# Editing a minibinder against a Chloroflexota nucleotidyltransferase

The target, a predicted nucleotidyltransferase from Chloroflexota: MGENPIWERYRESWREREARRQAEAEARRAAAQEAAERAIRAVAPRYPGIRRVYLFGSVLRPGAFRPDSDIDVGVEGDDGHGLFDFWRELEAAAPGWAFDVRPLDPEDPFSHRVRERGRLIYERTPSGASIGSAGGVGPYPPDLQRPSGDP

The starting design, a 79-residue minibinder: SKLREELVELILENFPMESREDAELAVEYLLKRRKLDPASAIAIVKGLTPRQKKALFKQFMEYIRAEKRYRRRRGGGRR

Here is the predicted structure of the unmutated complex.
């Protein structure tokens, strides 16, 4: 009974398959986030009514993004018609990914949570600068962590 | 209005709504929450891709469920 029992090989095989599934799911989530951020930064500047664009939901959470998940996008702005065109163009710019694009209201508790816990990808400013156009920014987006020494 | 009724019919044709009441709530979502005029909403629905229809249907159902809970809590909103 000093040999490696079938039960131990079964448990090891199961752990290996589970680890592979988790790694594949995480790689897919990371690819979705990267594709969405790139698409948002490319497309949002063409829509003057869009002030800010956030990612939120499972695309931001390791282990939470499923194969059938949509990429959740929250938009601040007053361009009701333009949001459907923006949605279509995001899907064109990121083929193979499904998006769920919805407006954020100033007073809505859901919208408050998105602004608080979501990831800001694009912001229109008077100087024309946007967070997305500063592509050399480190791994920490402005809404997660400020660099050391910044107030 | 006649455009609003046209939009209700279009929603019924394009989405698997359980009732006309649900379709009317979906129209309310488009006009009130998405801030569309009825003619624009009609044009948008006619131009939706299958993927957009799937996502928008999810948004409709989220709104409908929340609205029905709110109306039941107020004692008059069984519709």
């Amino acid at each position: 009974m000093g040999e490696n029992p079938i039960w131990e090989r079964y448990r090891e095989s199961w752990r290996e398959r589970e680890a592979r599934r988790q790694a594949e799911a995480e790689a897919r989530r990371a690819a979705a986030q990267e594709a969405a951020e790139r698409a948002i930064r490319a497309v949002a500047p063409r829509y003057p009514g869009i002030r800010r664009v956030y990612l939120f939901g499972s695309v931001l959470r390791p282990g939470a993004f499923r194969p059938d998940s949509d990429i959740d996008v929250g938009v601040e702005g007053d361009d009701g018609h333009g949001l459907f065109d923006f949605w279509r163009e995001l899907e064109a710019a990121a083929p193979g990914w499904a998006f769920d694009v919805r407006p954020l209201d100033p007073e809505d508790p859901f919208s408050h949570r998105v602004r608080e816990r979501g990831r800001l990808i694009y912001e229109r400013t008077p100087s024309g600068a946007s967070i997305g156009s500063a592509g050399g920014v480190g791994p920490y987006p402005p809404d997660l962590q400020r660099p050391s020494g910044d107030p | 209005s006649k455009l609003r009724e046209e939009l209700v019919e279009l929603i019924l044709e394009n989405f698997p709504m359980e009732s006309r009441e649900d379709a009317e709530l979906a129209v309310e979502y488009l006009l009130k929450r998405r801030k569309l005029d009825p003619a624009s909403a009609i044009a948008i629905v006619k131009g939706l891709t299958p993927r957009q229809k799937k996502a928008l249907f999810k948004q409709f159902m989220e709104y409908i469920r929340a609205e029905k809970r709110y109306r039941r809590r107020r004692g008059g909103g069984r519709r």

The site on the target combines a helical face (H81, L83, F84, W87, R88 and E91), a strand running from A98 to P103, and the loop residues D70, D78 and G80. The binder meets it with helices 2, 3 and 4 and their connecting loops. All structures and binding outcomes here are computed predictions, and none is an experimental measurement.

Each candidate is made from the best design so far and compared with it.

## K to R at position 58, E to D at position 62

What happens when two helix 4 residues change shape but keep their charges?

Prediction: The pair is predicted to be helpful, and both edits carry forward. The binder keeps its salt bridges from position 58 to target D70 and D100 and from position 62 to target R102, while R58 also sits near the like-charged R102. These contacts do not explain the gain or show which edit supplies it.

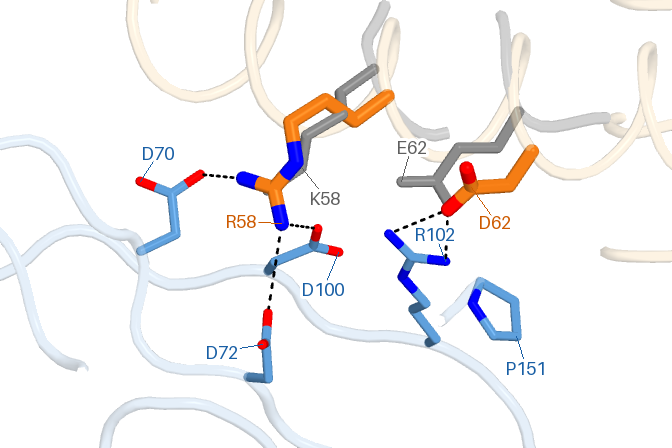
K to R at position 58 and E to D at position 62 (old side chains gray, new orange), with target D70, D100 and R102 in blue. Each close-up shows one of several predicted models, with close polar atoms joined by dashes; the text counts only contacts that most of the models share.

## R to N at position 51

How does a short, neutral amide fare in place of a long, positive side chain early in helix 4?

Prediction: This edit is predicted to be helpful and is kept. Binder R51 rests against target A98. N51 keeps that contact and adds hydrogen bonds to target E91 and the F99 backbone, plausibly tying the target's helix and strand to one anchor. Binder L48 also replaces L36 against target F84, and binder Q52 loses its hydrogen bond to E91.

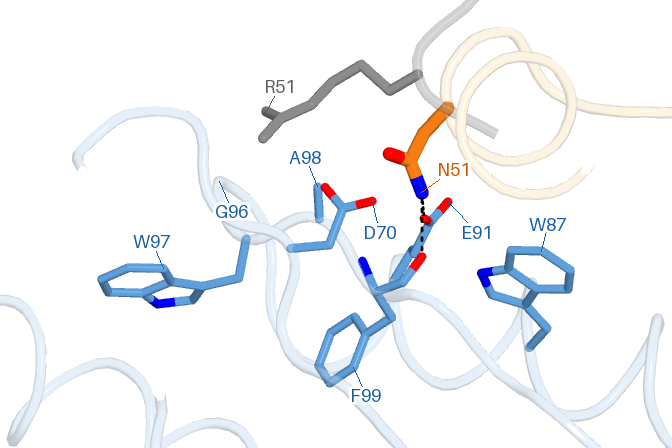
R to N at position 51, with target E91, A98 and F99.

## G to Y at position 47

What does an aromatic ring do at the end of helix 3?

Prediction: The edit is predicted to be harmless but brings no gain, so G47 stays. Either residue hydrogen-bonds to target R88 through its own backbone, which may be why the side chain matters little. An added contact between binder R33 and target D108 makes no evident difference.

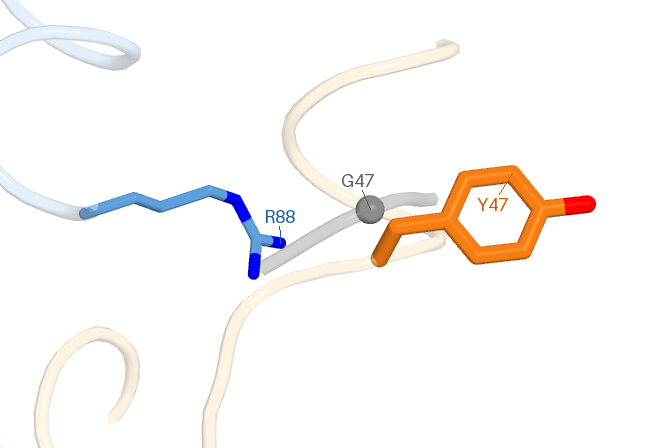
G to Y at position 47, with target R88.

## Q to D at position 52

What follows when this helix 4 amide becomes a shorter acid?

Prediction: The change is predicted to be very harmful and is dropped. Binder Q52 hydrogen-bonds to the backbone of target F84 and lies against W87, whereas the candidate has no reliable placement on the target. D probably lacks the reach and hydrogen-bond donor needed, and its charge may be costly to bury beside aromatic rings.

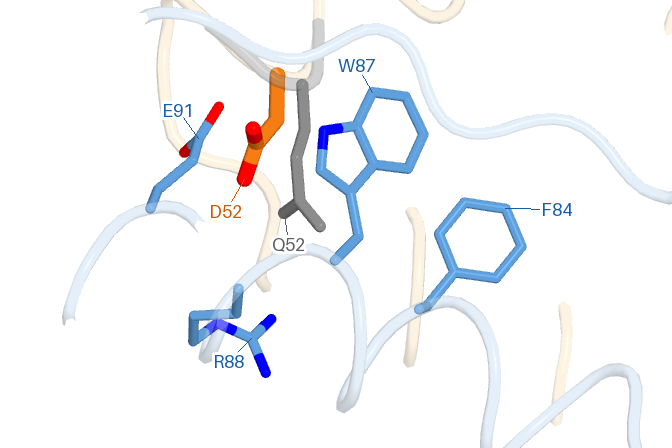
Q to D at position 52, overlaid on the earlier pose, with target F84 and W87.

## R to P at position 33

How does the design respond to a compact, rigid ring late in helix 2?

Prediction: P33 is predicted to be helpful and joins the best design so far. A salt bridge from binder R33 to target D108 gives way to packing against target P103, and binder L30 now reaches target F84. Nonpolar contact seems to be worth more here than the charge pair.

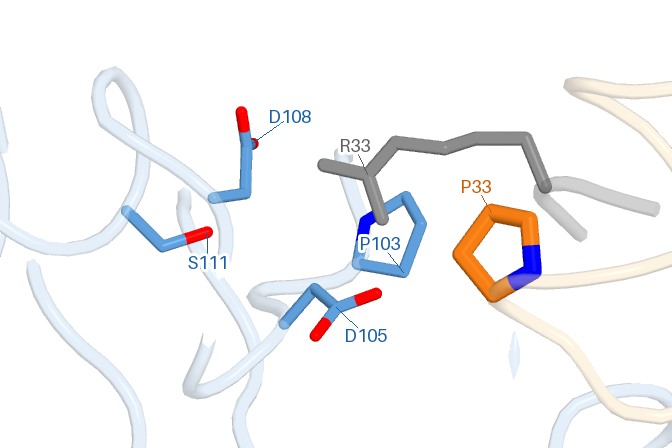
R to P at position 33, with target P103 and D108.

## R to K at position 58

What comes of restoring the original residue at this helix 4 position?

Prediction: Reverting is predicted to be harmless, with no advantage, so R58 remains. Both residues form a salt bridge with target D100, and K58 also lies near the positive target R102. This hints that binder D62 supplies the earlier gain, although that edit is not tested alone.

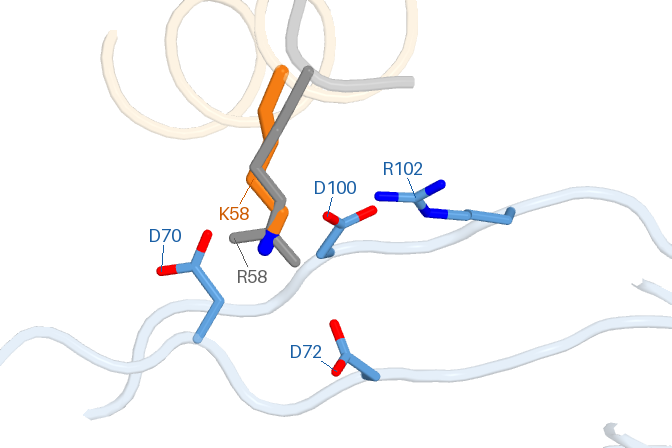
R to K at position 58, with target D100 and R102.

## L to N at position 36, Q to D at position 59

What if the loop after helix 2 gains an amide while helix 4 gains an acid?

Prediction: Together the edits are predicted to be very harmful, and neither is kept. Beforehand, binder L36 touches target H81, while Q59 hydrogen-bonds to target D100 and the V101 backbone and leans on R102. Afterward, no dependable complex emerges. Repulsion between D59 and target D100 is plausible, but the loop edit may contribute.

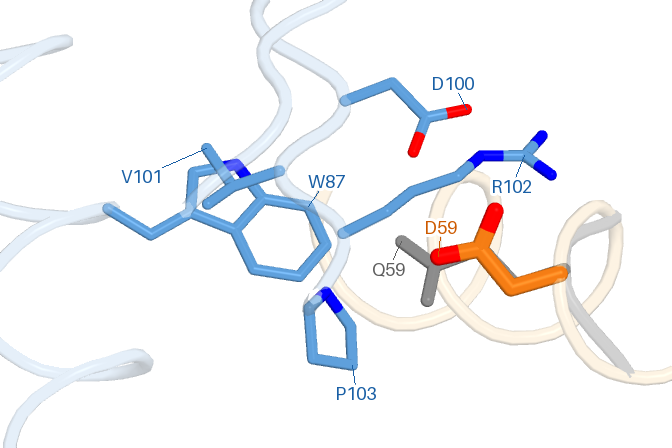
Q to D at position 59, overlaid on the earlier pose, with target D100, V101 and R102.

## P to E at position 33, Q to A at position 59

How does an acid in helix 2 combine with a trimmed side chain in helix 4?

Prediction: This combination is predicted to be severely harmful and is discarded. Neither new residue holds a lasting contact, so the binder loses P33's packing on target P103 and Q59's hydrogen bonds to the strand. Binder L30 also leaves target F84, and binder D62 leaves target R102. A new hydrogen bond from binder T49 to target E91 apparently cannot compensate.

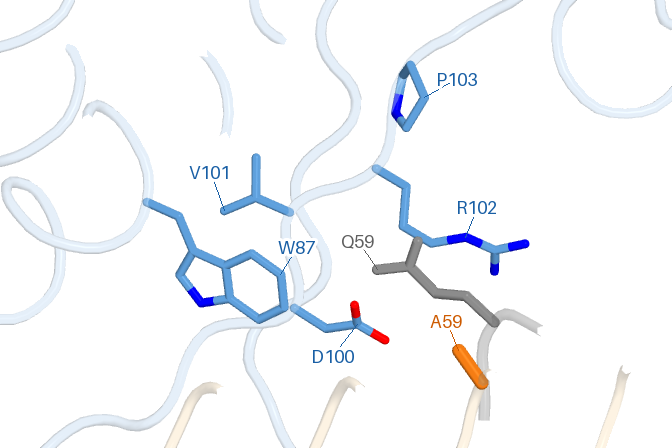
Q to A at position 59, with target D100, V101 and R102.

## L to R at position 30, R to A at position 58

What results from adding a positive charge to helix 2 and removing one from helix 4?

Prediction: The pair is predicted to be very harmful and is not adopted. Binder R30 still meets target F84, as L30 does, but A58 loses the salt bridge to target D100. The binder shifts: its I44 reaches target H81, its P33 and R34 leave target P103, and R34 also leaves F84. Charge beside a hydrophobic patch may drive the shift, though the two edits are not separated.

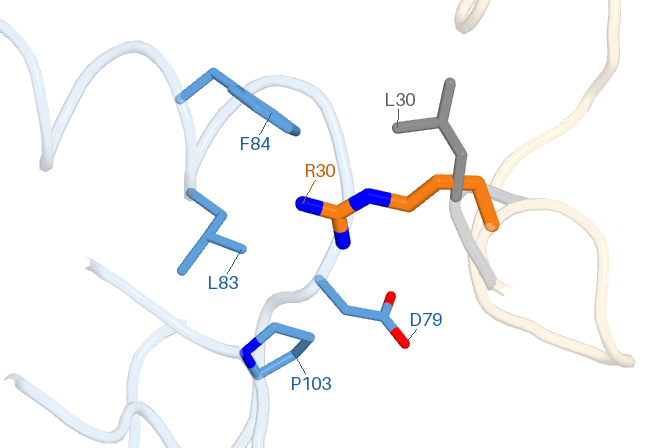
L to R at position 30, with target L83, F84 and P103.

## L to K at position 48

How does a charged side chain fare in the loop between helices 3 and 4?

Prediction: On its own, this edit is predicted to be highly harmful, so L48 stays. Binder L48 sits against target F84, and with K48 the binder's position becomes uncertain. The ring probably needs a nonpolar neighbour here.

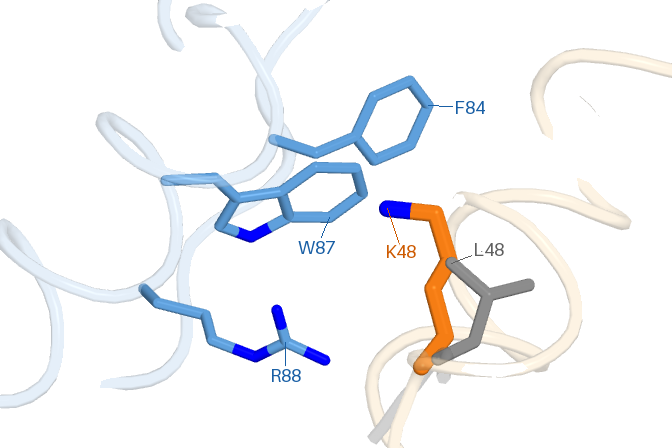
L to K at position 48, overlaid on the earlier pose, with target F84, W87 and R88.

## P to D at position 33, Q to E at position 52

What happens when helices 2 and 4 each receive an acid?

Prediction: The two edits are predicted to be very harmful and are set aside. No convincing complex remains to show binder position 33 on target P103, or position 52 on target F84 and W87. E matches Q in length but cannot donate the same hydrogen bond, a possible cause alongside the loss of P33.

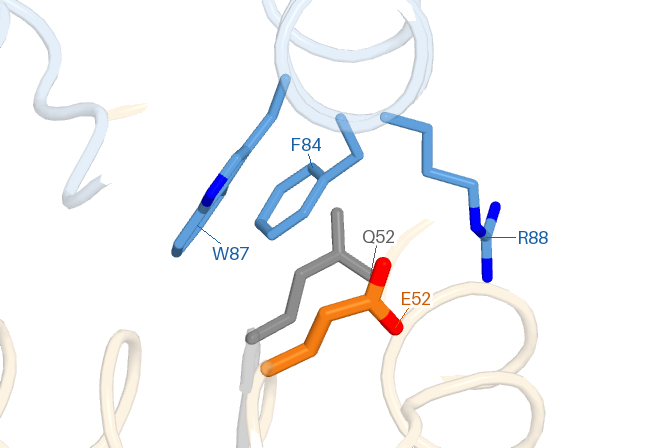
Q to E at position 52, overlaid on the earlier pose, with target F84 and W87.

## K to T at position 35

What does removing a charge from the loop after helix 2 do?

Prediction: It is predicted to be harmless, but without a gain K35 is retained. Binder K35 only grazes target D78, and T35 has no consistent partner, suggesting that this position contributes little.

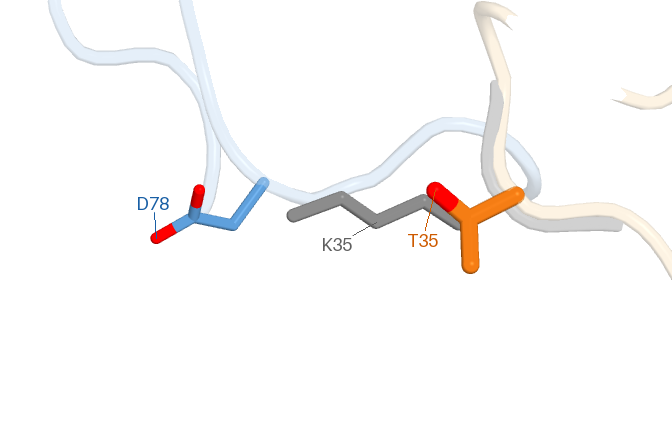
K to T at position 35, with target D78.

## A to F at position 55

How does a much larger hydrophobic side chain fare on helix 4?

Prediction: The edit is predicted to be severely harmful, and A55 stays. Binder A55 nestles against target W87 and D100, while the F55 candidate cannot be placed with confidence. The ring likely overfills a space suited to a methyl group.

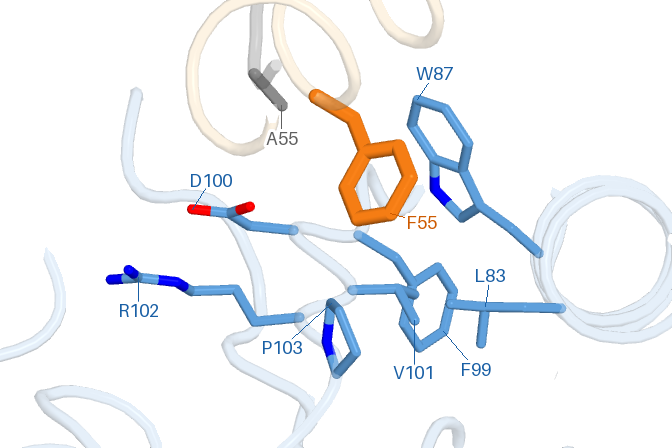
A to F at position 55, with target W87, F99 and D100.

## R to E at position 58

What follows from reversing this charge on helix 4?

Prediction: The reversal is predicted to be harmless, though no improvement, so R58 remains. The salt bridge to target D100 disappears, and binder E58 sits near the like-charged target D70 and D100. The contacts do not explain this tolerance, which suggests that the bridge is dispensable.

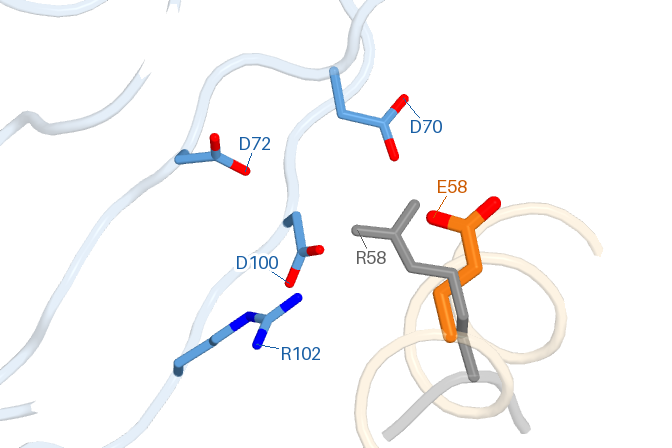
R to E at position 58, with target D70, D100 and R102.

## R to K at position 34, R to I at position 58

What if helix 2 swaps one positive residue for another while helix 4 gains a branched, nonpolar one?

Prediction: These edits are predicted to be very harmful together, and both are dropped. Binder R34 lies across target L83, F84 and P103, with a backbone-to-backbone hydrogen bond to G80, while binder R58 pairs with target D100. The candidate finds no trustworthy arrangement. Since position 58 tolerates K and E, losing R34's packing is the likelier cause, but I58 cannot be excluded.

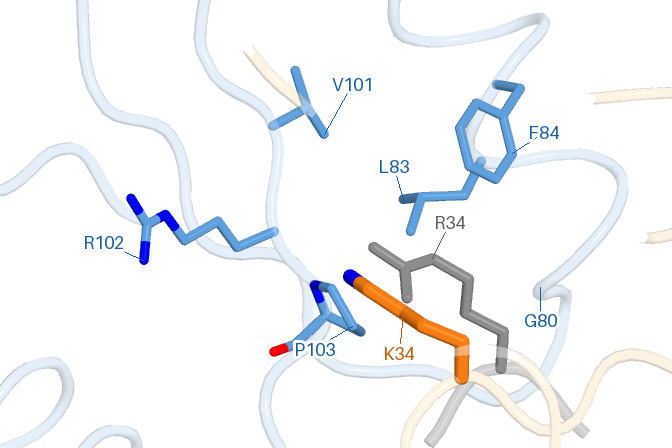
R to K at position 34, overlaid on the earlier pose, with target G80, L83, F84 and P103.

## Q to N at position 52, Q to L at position 59

What happens when one helix 4 amide is shortened and another becomes nonpolar?

Prediction: The combination is predicted to be highly harmful and is not kept. Binder Q52 and Q59 hydrogen-bond to the target backbone at F84 and V101, respectively, and without them no reliable binding mode appears. N may fall short of its partner, and L has no side-chain hydrogen bonds to offer, so either edit could be responsible.

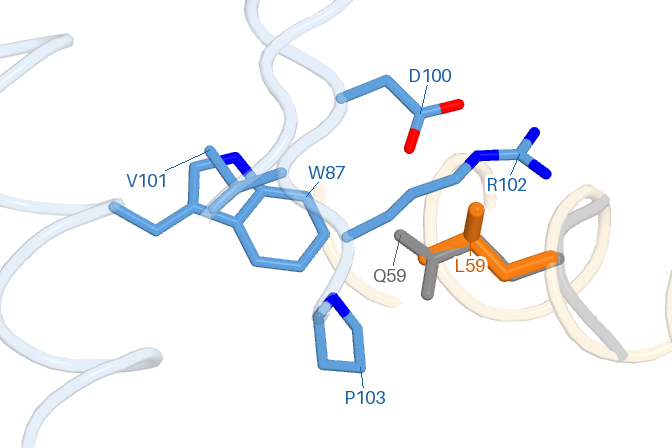
Q to L at position 59, overlaid on the earlier pose, with target D100, V101 and R102.

## What this target wants from a binder

The best design overall: SKLREELVELILENFPMESREDAELAVEYLLKPRKLDPASAIAIVKGLTPNQKKALFRQFMDYIRAEKRYRRRRGGGRR

It carries R to P at position 33, R to N at position 51, K to R at position 58 and E to D at position 62. It is predicted to be far better than the start, with a confidently modelled interface.

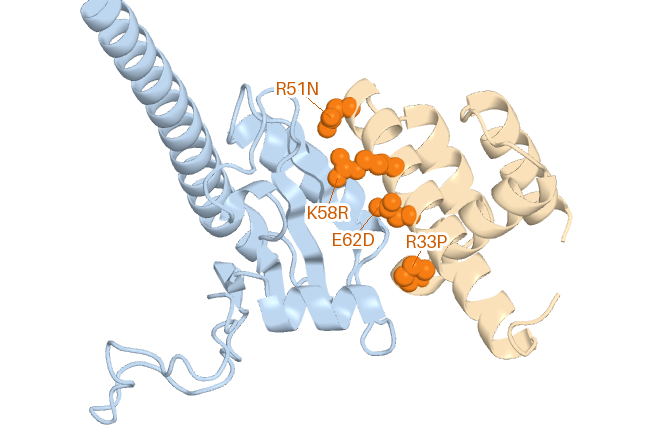
The final complex, with the target pale blue, the binder pale orange and side chains that differ from the start as orange spheres.

The predictions favor nonpolar cover for target F84, supplied by binder L30, I44, L48 and L56 together with the long side chain of R34, and a compact P33 against target P103. Along binder helix 4, they favor a small A55 beside target W87 and neutral amides at N51, Q52 and Q59 that hydrogen-bond to the target backbone. Single edits support the choices at positions 33, 48, 51, 52 and 55. The evidence for L30, R34 and Q59 comes from paired edits, and that for I44 and L56 from contacts alone.

Binder D62 keeps a salt bridge with target R102, but charge seems to matter little at position 58, and positions 35 and 47 tolerate the edits tried. The predictions argue against charge in the packing around target F84, as at binder position 48, against bulk at position 55, and against giving up Q at position 52 or, less certainly, position 59.